Side-chain recognition in a minibinder for the UPF0102 protein EYC71_09115

The target is EYC71_09115, a UPF0102 family protein from Gammaproteobacteria.

Target sequence: MQVMRSSGSLFENIALAHVKAQGLSLLERNFNCRFGEIDLILREGNVVVFLEVRYRKSQAFGGAMQSIGSHKRERLLKAASLFLQSRPEFARNACRFDVMAIAGSAQQPDINWQRNAFEAC

Its site is a largely nonpolar helical face with neighboring strands and a loop, and the binder is a helical miniprotein of 65 residues.

Starting binder: QDEYEIIFGLMKKLFQRQVNKLPDKEAKKFRKKFRKIFKKAEEGINEESVEKADKLLMKAVEAMQ

Predicted complex (target, then binder):
Amino acid sequence: MQVMRSSGSLFENIALAHVKAQGLSLLERNFNCRFGEIDLILREGNVVVFLEVRYRKSQAFGGAMQSIGSHKRERLLKAASLFLQSRPEFARNACRFDVMAIAGSAQQPDINWQRNAFEAC
Amino acid sequence: QDEYEIIFGLMKKLFQRQVNKLPDKEAKKFRKKFRKIFKKAEEGINEESVEKADKLLMKAVEAMQ
């Protein structure tokens, strides 16, 4: 078992623990393809959930979660499509894209899980 | 450095939530292991503290299955 740890990997583990506590199951993590990477791919009932994990060292003014830019969104949509093509068992499943923003301070860490962060399927 | 403290705090909170869903006997074993990690981290959270907490958290998440 080879483990090369980065802070991103640790934040992904935090996200996984959080979503599994909410009843989601893991399908795959760090799915890589020519369009990019999807951090976590999960299942909630009959819905395939593509989760992007973000860390923000400080909360921006207003505290609102920033939207994903159009280029990143397009890459995620293409990567998700490729994943679904590779997994025929999910061909009829609905899917959605979620963003989990981890932020705050050491004394008050915060997880903000935005379901349906953008339209996909 | 500040990242490790944030990560460790979140892992502690999530670990407690996960372990509370386990049968009491199994939960006690996980809590005992985590108390050791937490005690050692009182003097300073570092990469080793976070890595041990991460491994134990993932084991607790896996035990839910």
């Amino acid at each position: 078992m080879q483990v090369m740890r980065s802070s991103g990997s640790l934040f992904e583990n935090i996200a996984l623990a959080h979503v599994k506590a909410q009843g989601l199951s893991l399908l795959e993590r760090n799915f890589n393809c020519r369009f990019g990477e999807i951090d976590l791919i999960l299942r909630e009932g009959n819905v395939v959930v593509f989760l992007e994990v973000r860390y923000r060292k400080s909360q921006a003014f207003g505290g609102a979660m920033q939207s994903i830019g159009s280029h990143k969104r397009e890459r995620l949509l293409k990567a998700a499509s490729l994943f679904l093509q590779s997994r025929p068992e999910f061909a009829r499943n609905a899917c959605r894209f979620d963003v989990m923003a981890i932020a705050g301070s050491a004394q008050q860490p915060d997880i903000n899980w935005q379901r349906n962060a953008f339209e996909a399927c | 450095q500040d990242e490790y403290e944030i990560i460790f705090g979140l892992m502690k909170k999530l670990f407690q939530r996960q372990v509370n869903k386990l049968p009491d006997k199994e939960a006690k074993k996980f809590r005992k292991k985590f108390r050791k990690i937490f005690k050692k981290a009182e003097e300073g959270i570092n990469e080793e503290s976070v890595e041990k907490a991460d491994k134990l958290l993932m084991k607790a998440v896996e035990a839910m299955q």

All structures and binding effects described here are inferred by computation, and none has been observed experimentally.

At the start, the binder's first helix lays I6, I7, L10, M11 and L14 across the site, while its third helix contributes V50, D54, L57, M58 and V61. Each design is built on, and compared with, the best design so far.

With I6T/K13Y in place, the binder is predicted to roughly match the starting design. Binder I6 rests against target Y55, S105 and A106, whereas the smaller threonine only grazes Y55 and G104. Further along the first helix, Y13 leans on target P109, which lysine hardly reaches, and binder E3 picks up target F11. Gains may offset losses, and neither substitution is kept.

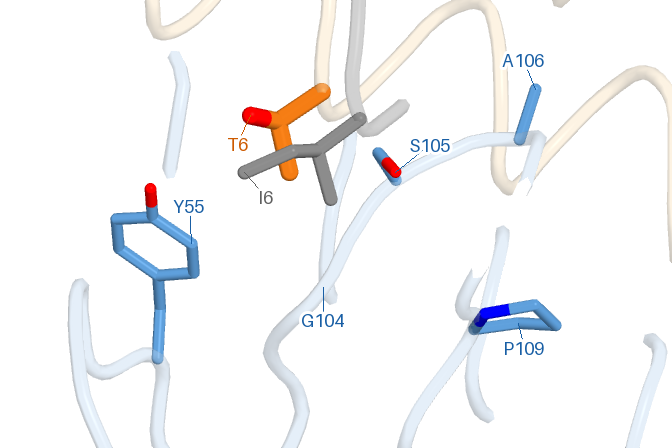
I6T near target Y55, G104, S105, A106 and P109, with the old side chain gray, the new one orange and target residues blue. Dashes in these pictures mark polar contacts in a single prediction; the text follows the consensus of the predictions, so the two can differ.

The E5R/I6P change is predicted to hurt binding severely. No reliable bound arrangement emerges. Binder E5 only skims target A106, but I6 is part of the interface, and proline there removes a backbone hydrogen-bond donor and can bend the helix. Proline is the likelier cause, although the charge reversal is not tested separately.

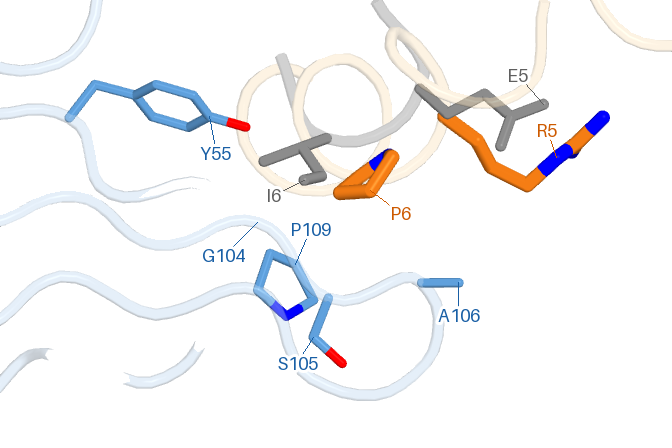
I6P and E5R, shown with target Y55, G104, S105, A106 and P109.

If I7S/Q65M is engineered into the binder, the target is expected to find it a much looser partner. Again the complex cannot be modelled with confidence. Binder I7 covers target L10, F11 and I14, a hydrophobic patch that a small polar serine would leave poorly filled. That probably matters more than replacing terminal Q65, which merely brushes target K20.

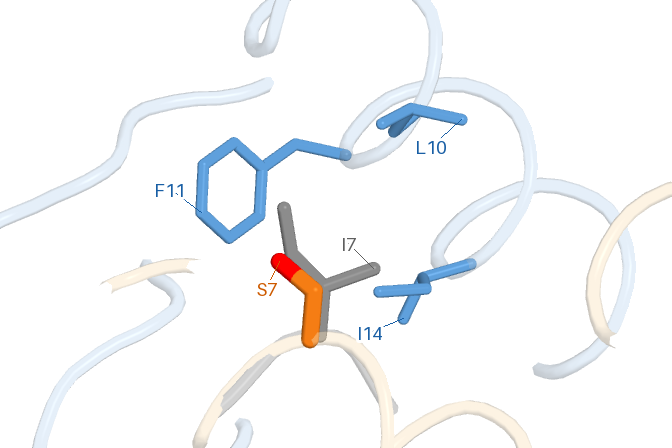
I7S laid onto the earlier design's pose, beside target L10, F11 and I14.

Following Q18N/L57E, the binder is predicted to hold the target far less tightly. It finds no dependable position. Both original residues meet target A17: Q18, on the first helix, hydrogen-bonds to its backbone, and L57, on the third, lies against it. Glutamate would bring a charge to a methyl group that cannot compensate for the water it sheds, a plausible source of the loss.

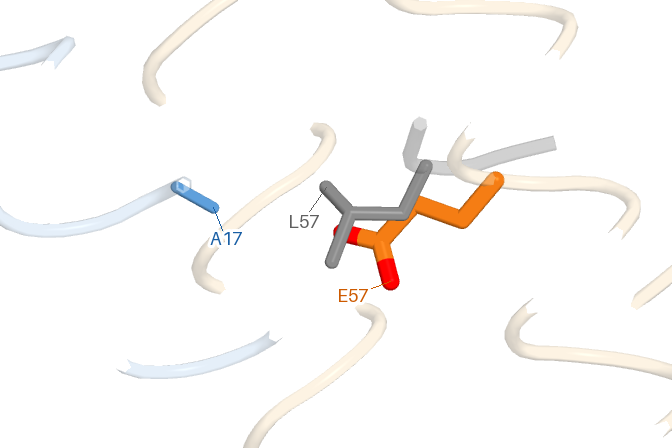
L57E laid onto the earlier design's pose, next to target A17.

With I7F/L10Y in place, the binder appears in the prediction to fall far short of the starting design. Binder Y10 retains the leucine's contacts with target I14, P109 and I111 and adds a hydrogen bond to H18. Binder F7, however, leaves target L10 and F11 for V3, M4, N13 and A17, keeping I14, and the binder sits differently. The rings may be too bulky together for the original fit, so new contacts need not signal improvement.

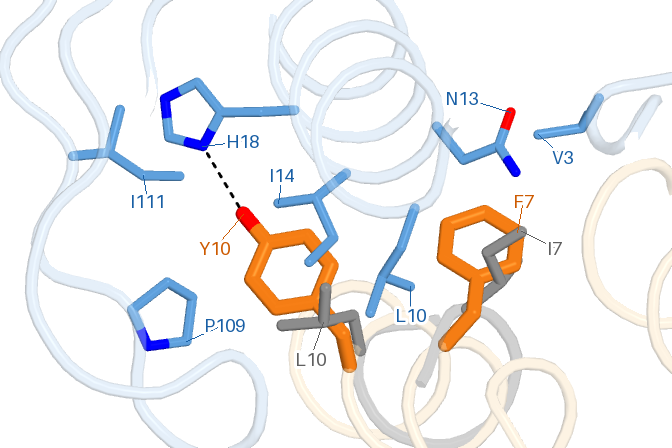
I7F and L10Y, with the old binder laid onto the new pose, among target V3, L10, N13, I14, H18, P109 and I111.

The L14Y/N20K change is computed to weaken binding greatly. No convincing complex forms. Binder L14 nestles against target I14, A17 and H18, while binder N20 has no consistent partner. Crowding by the longer, rigid tyrosine is therefore the more natural explanation, though the pair cannot be separated.

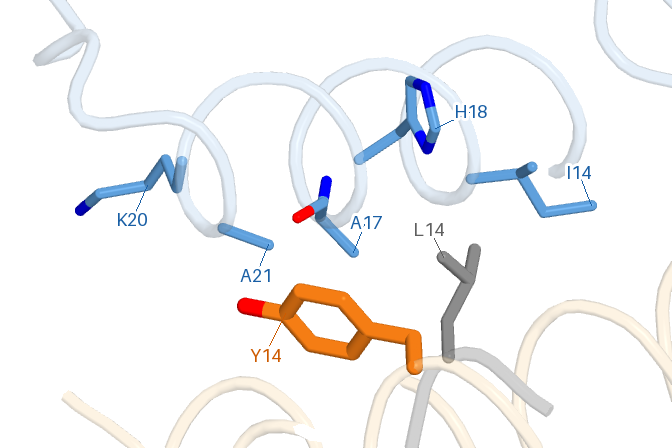
L14Y laid onto the earlier design's pose, with target I14, A17, H18, K20 and A21.

If I6F/V61I is introduced, the target is predicted to find the binder a looser partner. Binder F6 reaches further than isoleucine, adding target F11, I102, A103, G104 and P109, while I61 meets target A17 and K20 just as valine does. Elsewhere, binder E3 loses target Y55, Q18 loses its backbone hydrogen bond, and D54 loses its salt bridge to target R5. The added bulk may shift the binder enough to disturb these interactions.

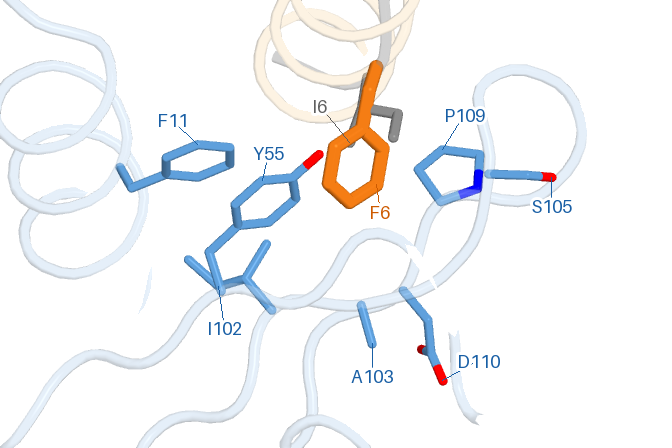
I6F among target F11, Y55, I102, A103, S105, P109 and D110.

Following D54T/Q65Y, the binder is expected to bind much less tightly. In the third helix, D54 pairs with target R5, hydrogen-bonds to N13 and touches L10. Threonine instead lies against target E74 and K78 in a different binding arrangement, and binder Y65 finds no lasting contact. The aspartate may help set the binder's orientation.

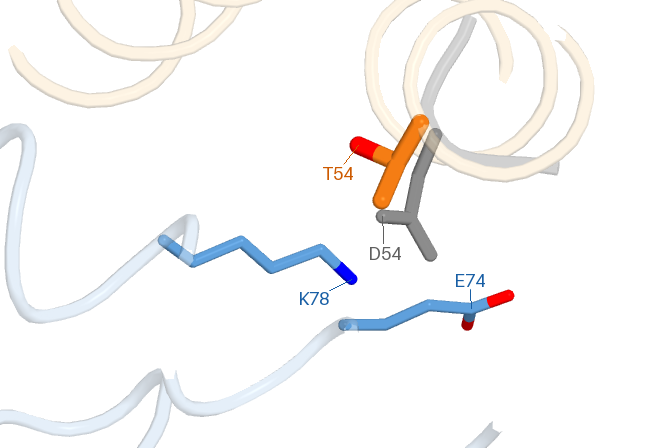
D54T, with the old binder laid onto the new pose, near target E74 and K78.

With D54S alone, the binder is predicted to underperform the starting design. Serine preserves the hydrogen bond to target N13 but gives up the salt bridge to R5 and the contact with L10. This isolates a contribution from the aspartate and suggests that its charge or reach supplies something a hydroxyl cannot.

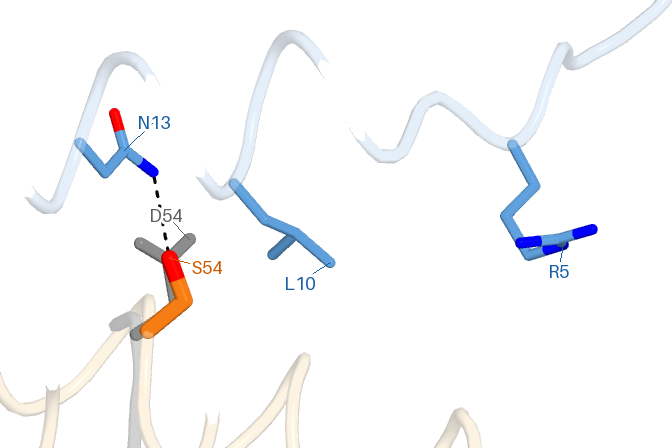
D54S beside target R5, L10 and N13.

The I6L change is predicted to help binding. Leucine keeps target Y55 and S105, lets go of A106, and gains F11, G104 and P109. It has the same size as isoleucine but branches further from the backbone, which probably lets it reach into this nonpolar recess without the bulk of a ring. Leucine also suits helices well. This becomes the best design so far, and I6L is carried forward.

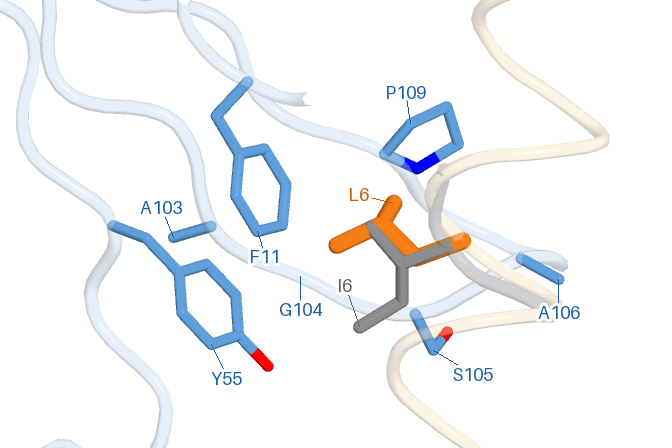
I6L with target F11, Y55, A103, G104, S105, A106 and P109.

If E47K is added, the target is expected to find the binder an essentially unchanged partner. Binder E47, early in the third helix, lies against target M4, whereas lysine only glances off R5. Tolerance of a reversed charge suggests a peripheral position. The substitution is not kept.

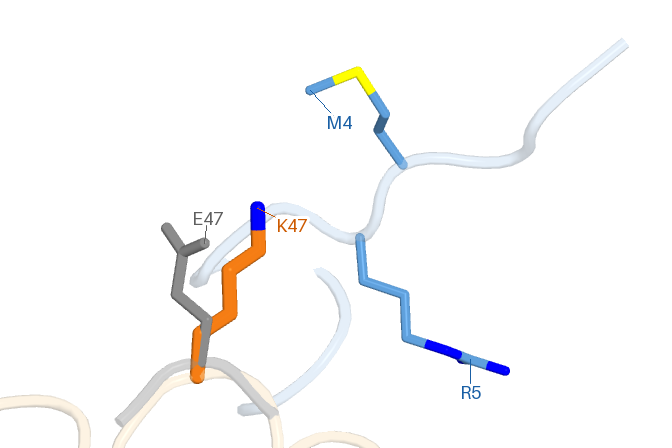
E47K near target M4 and R5.

Following L6N, the binder is predicted to bind far less tightly than the best design so far. Asparagine hydrogen-bonds to the backbone of target G104 and A106 and still touches S105, but abandons F11, Y55 and P109. Binder I7 also loses target I14, although D54 gains packing against N13. The new hydrogen bonds apparently cannot repay the lost nonpolar contact. Threonine, tolerated earlier alongside K13Y, at least retains a methyl group.

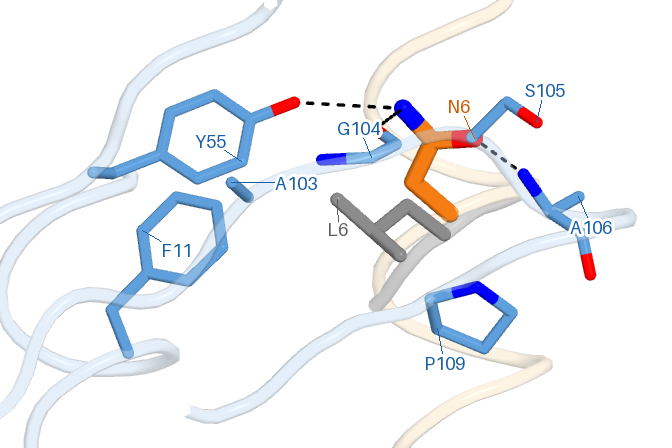
L6N among target F11, Y55, A103, G104, S105, A106 and P109.

With K13F/E47R in place, the modelled binder about equals the best design so far. Binder F13 makes no steady contact, where lysine grazes target P109. Binder R47 keeps the glutamate's contact with target M4 and adds a hydrogen bond to the R5 backbone. Binder D54 settles against target N13, while Q18 loses its hydrogen bond. These exchanges at the margins appear to yield little, and both substitutions are dropped.

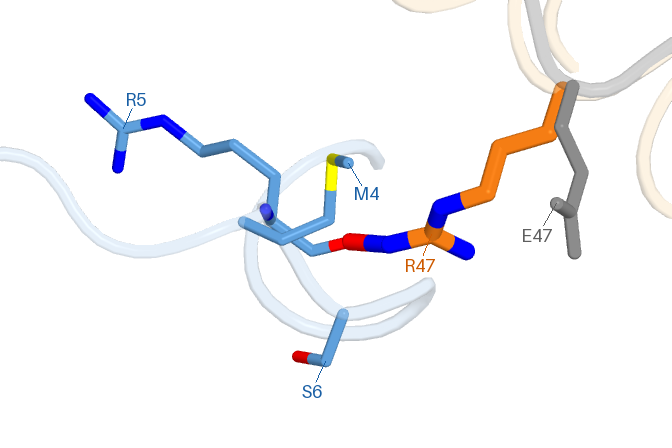
E47R beside target M4, R5 and S6.

The E3L change is predicted to be about neutral for binding. Near the start of the first helix, glutamate hydrogen-bonds to target S7 and rests on F11 and Y55. Leucine keeps the aromatic contacts without the hydrogen bond, suggesting that the bond is dispensable when a hydrocarbon side chain covers the rings. Binder E3 stays.

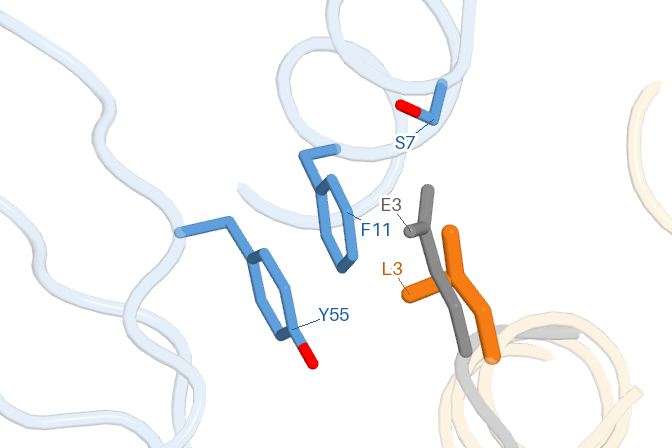
E3L with target S7, F11 and Y55.

If L10Q/Q18N is engineered into the binder, the target is expected to hold it about as well as the best design so far. Binder Q10 retains the leucine's packing on target I14, P109 and I111 and adds hydrogen bonds to the backbone of A103 and D110, which may pay for burying its amide. Binder N18 still bonds to the target A17 backbone. Binder K21 and V61 gain packing on target A21 and L16, respectively, while L6 loses F11. Neither substitution is kept, but tolerance of Q18N here points to L57E as the likelier cause of the earlier loss.

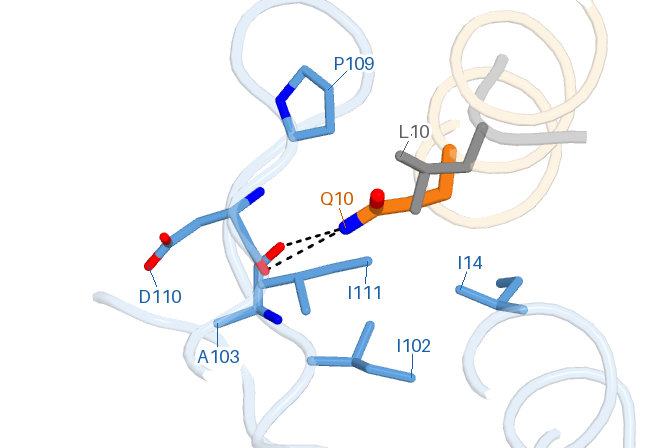
L10Q among target I14, I102, A103, P109, D110 and I111.

Following R17I/Q18L, the binder is predicted to bind the target more tightly. Binder L18 trades glutamine's backbone hydrogen bond for packing across target A17, K20 and A21. Position 17 stays marginal, with arginine grazing target Q22 and isoleucine grazing A21. Binder K21 exchanges its hydrogen bond to target A21 for packing, and V61 gains target L16. The leucine plausibly extends the hydrophobic interface, though its effect is not isolated. Both substitutions are kept.

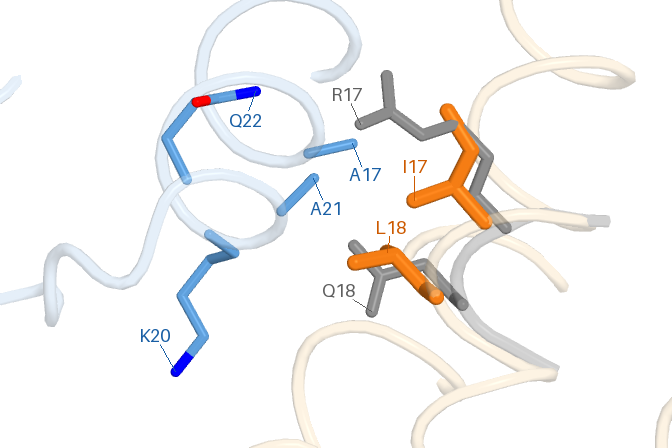
Q18L and R17I with target A17, K20, A21 and Q22.

The best design overall carries I6L/R17I/Q18L. Its interface is modelled with confidence, and its predicted binding is far better than that of the start.

Final binder: QDEYELIFGLMKKLFQILVNKLPDKEAKKFRKKFRKIFKKAEEGINEESVEKADKLLMKAVEAMQ

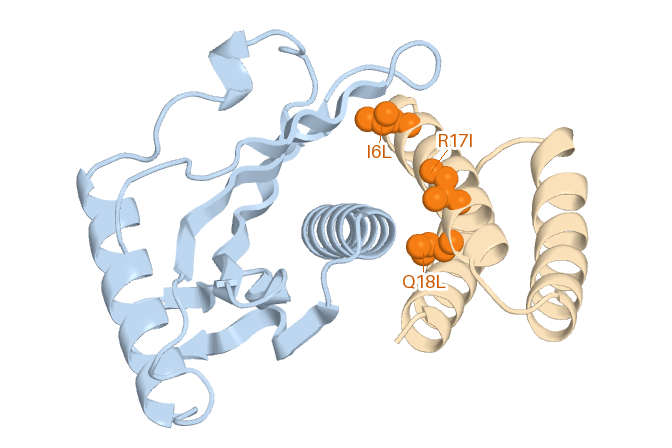
The final complex, with the target pale blue, the binder pale orange and side chains that differ from the start as orange spheres.

The predictions favor a continuous stripe of medium-sized aliphatic side chains on the binder's first helix: leucine at 6 against target F11 and P109, I7, L10, M11 and L14 around target I14, and leucine at 18, accompanied by I17, over target A17 and A21. On the third helix, they favor retaining nonpolar V50, L57, M58 and V61, with aspartate at 54 beside target N13. Binder positions 3, 13 and 47 allow variation, and position 10 appears to accept a glutamine that reaches the target backbone.

The predictions disfavor asparagine at binder position 6 and serine at 54. On the less certain evidence of paired substitutions, they also argue against proline at 6, serine at 7, threonine at 54, glutamate at 57, and aromatic rings at 6, 7, 10 and 14. Well-fitted nonpolar contact is generally favored over extra bulk or additional hydrogen bonds.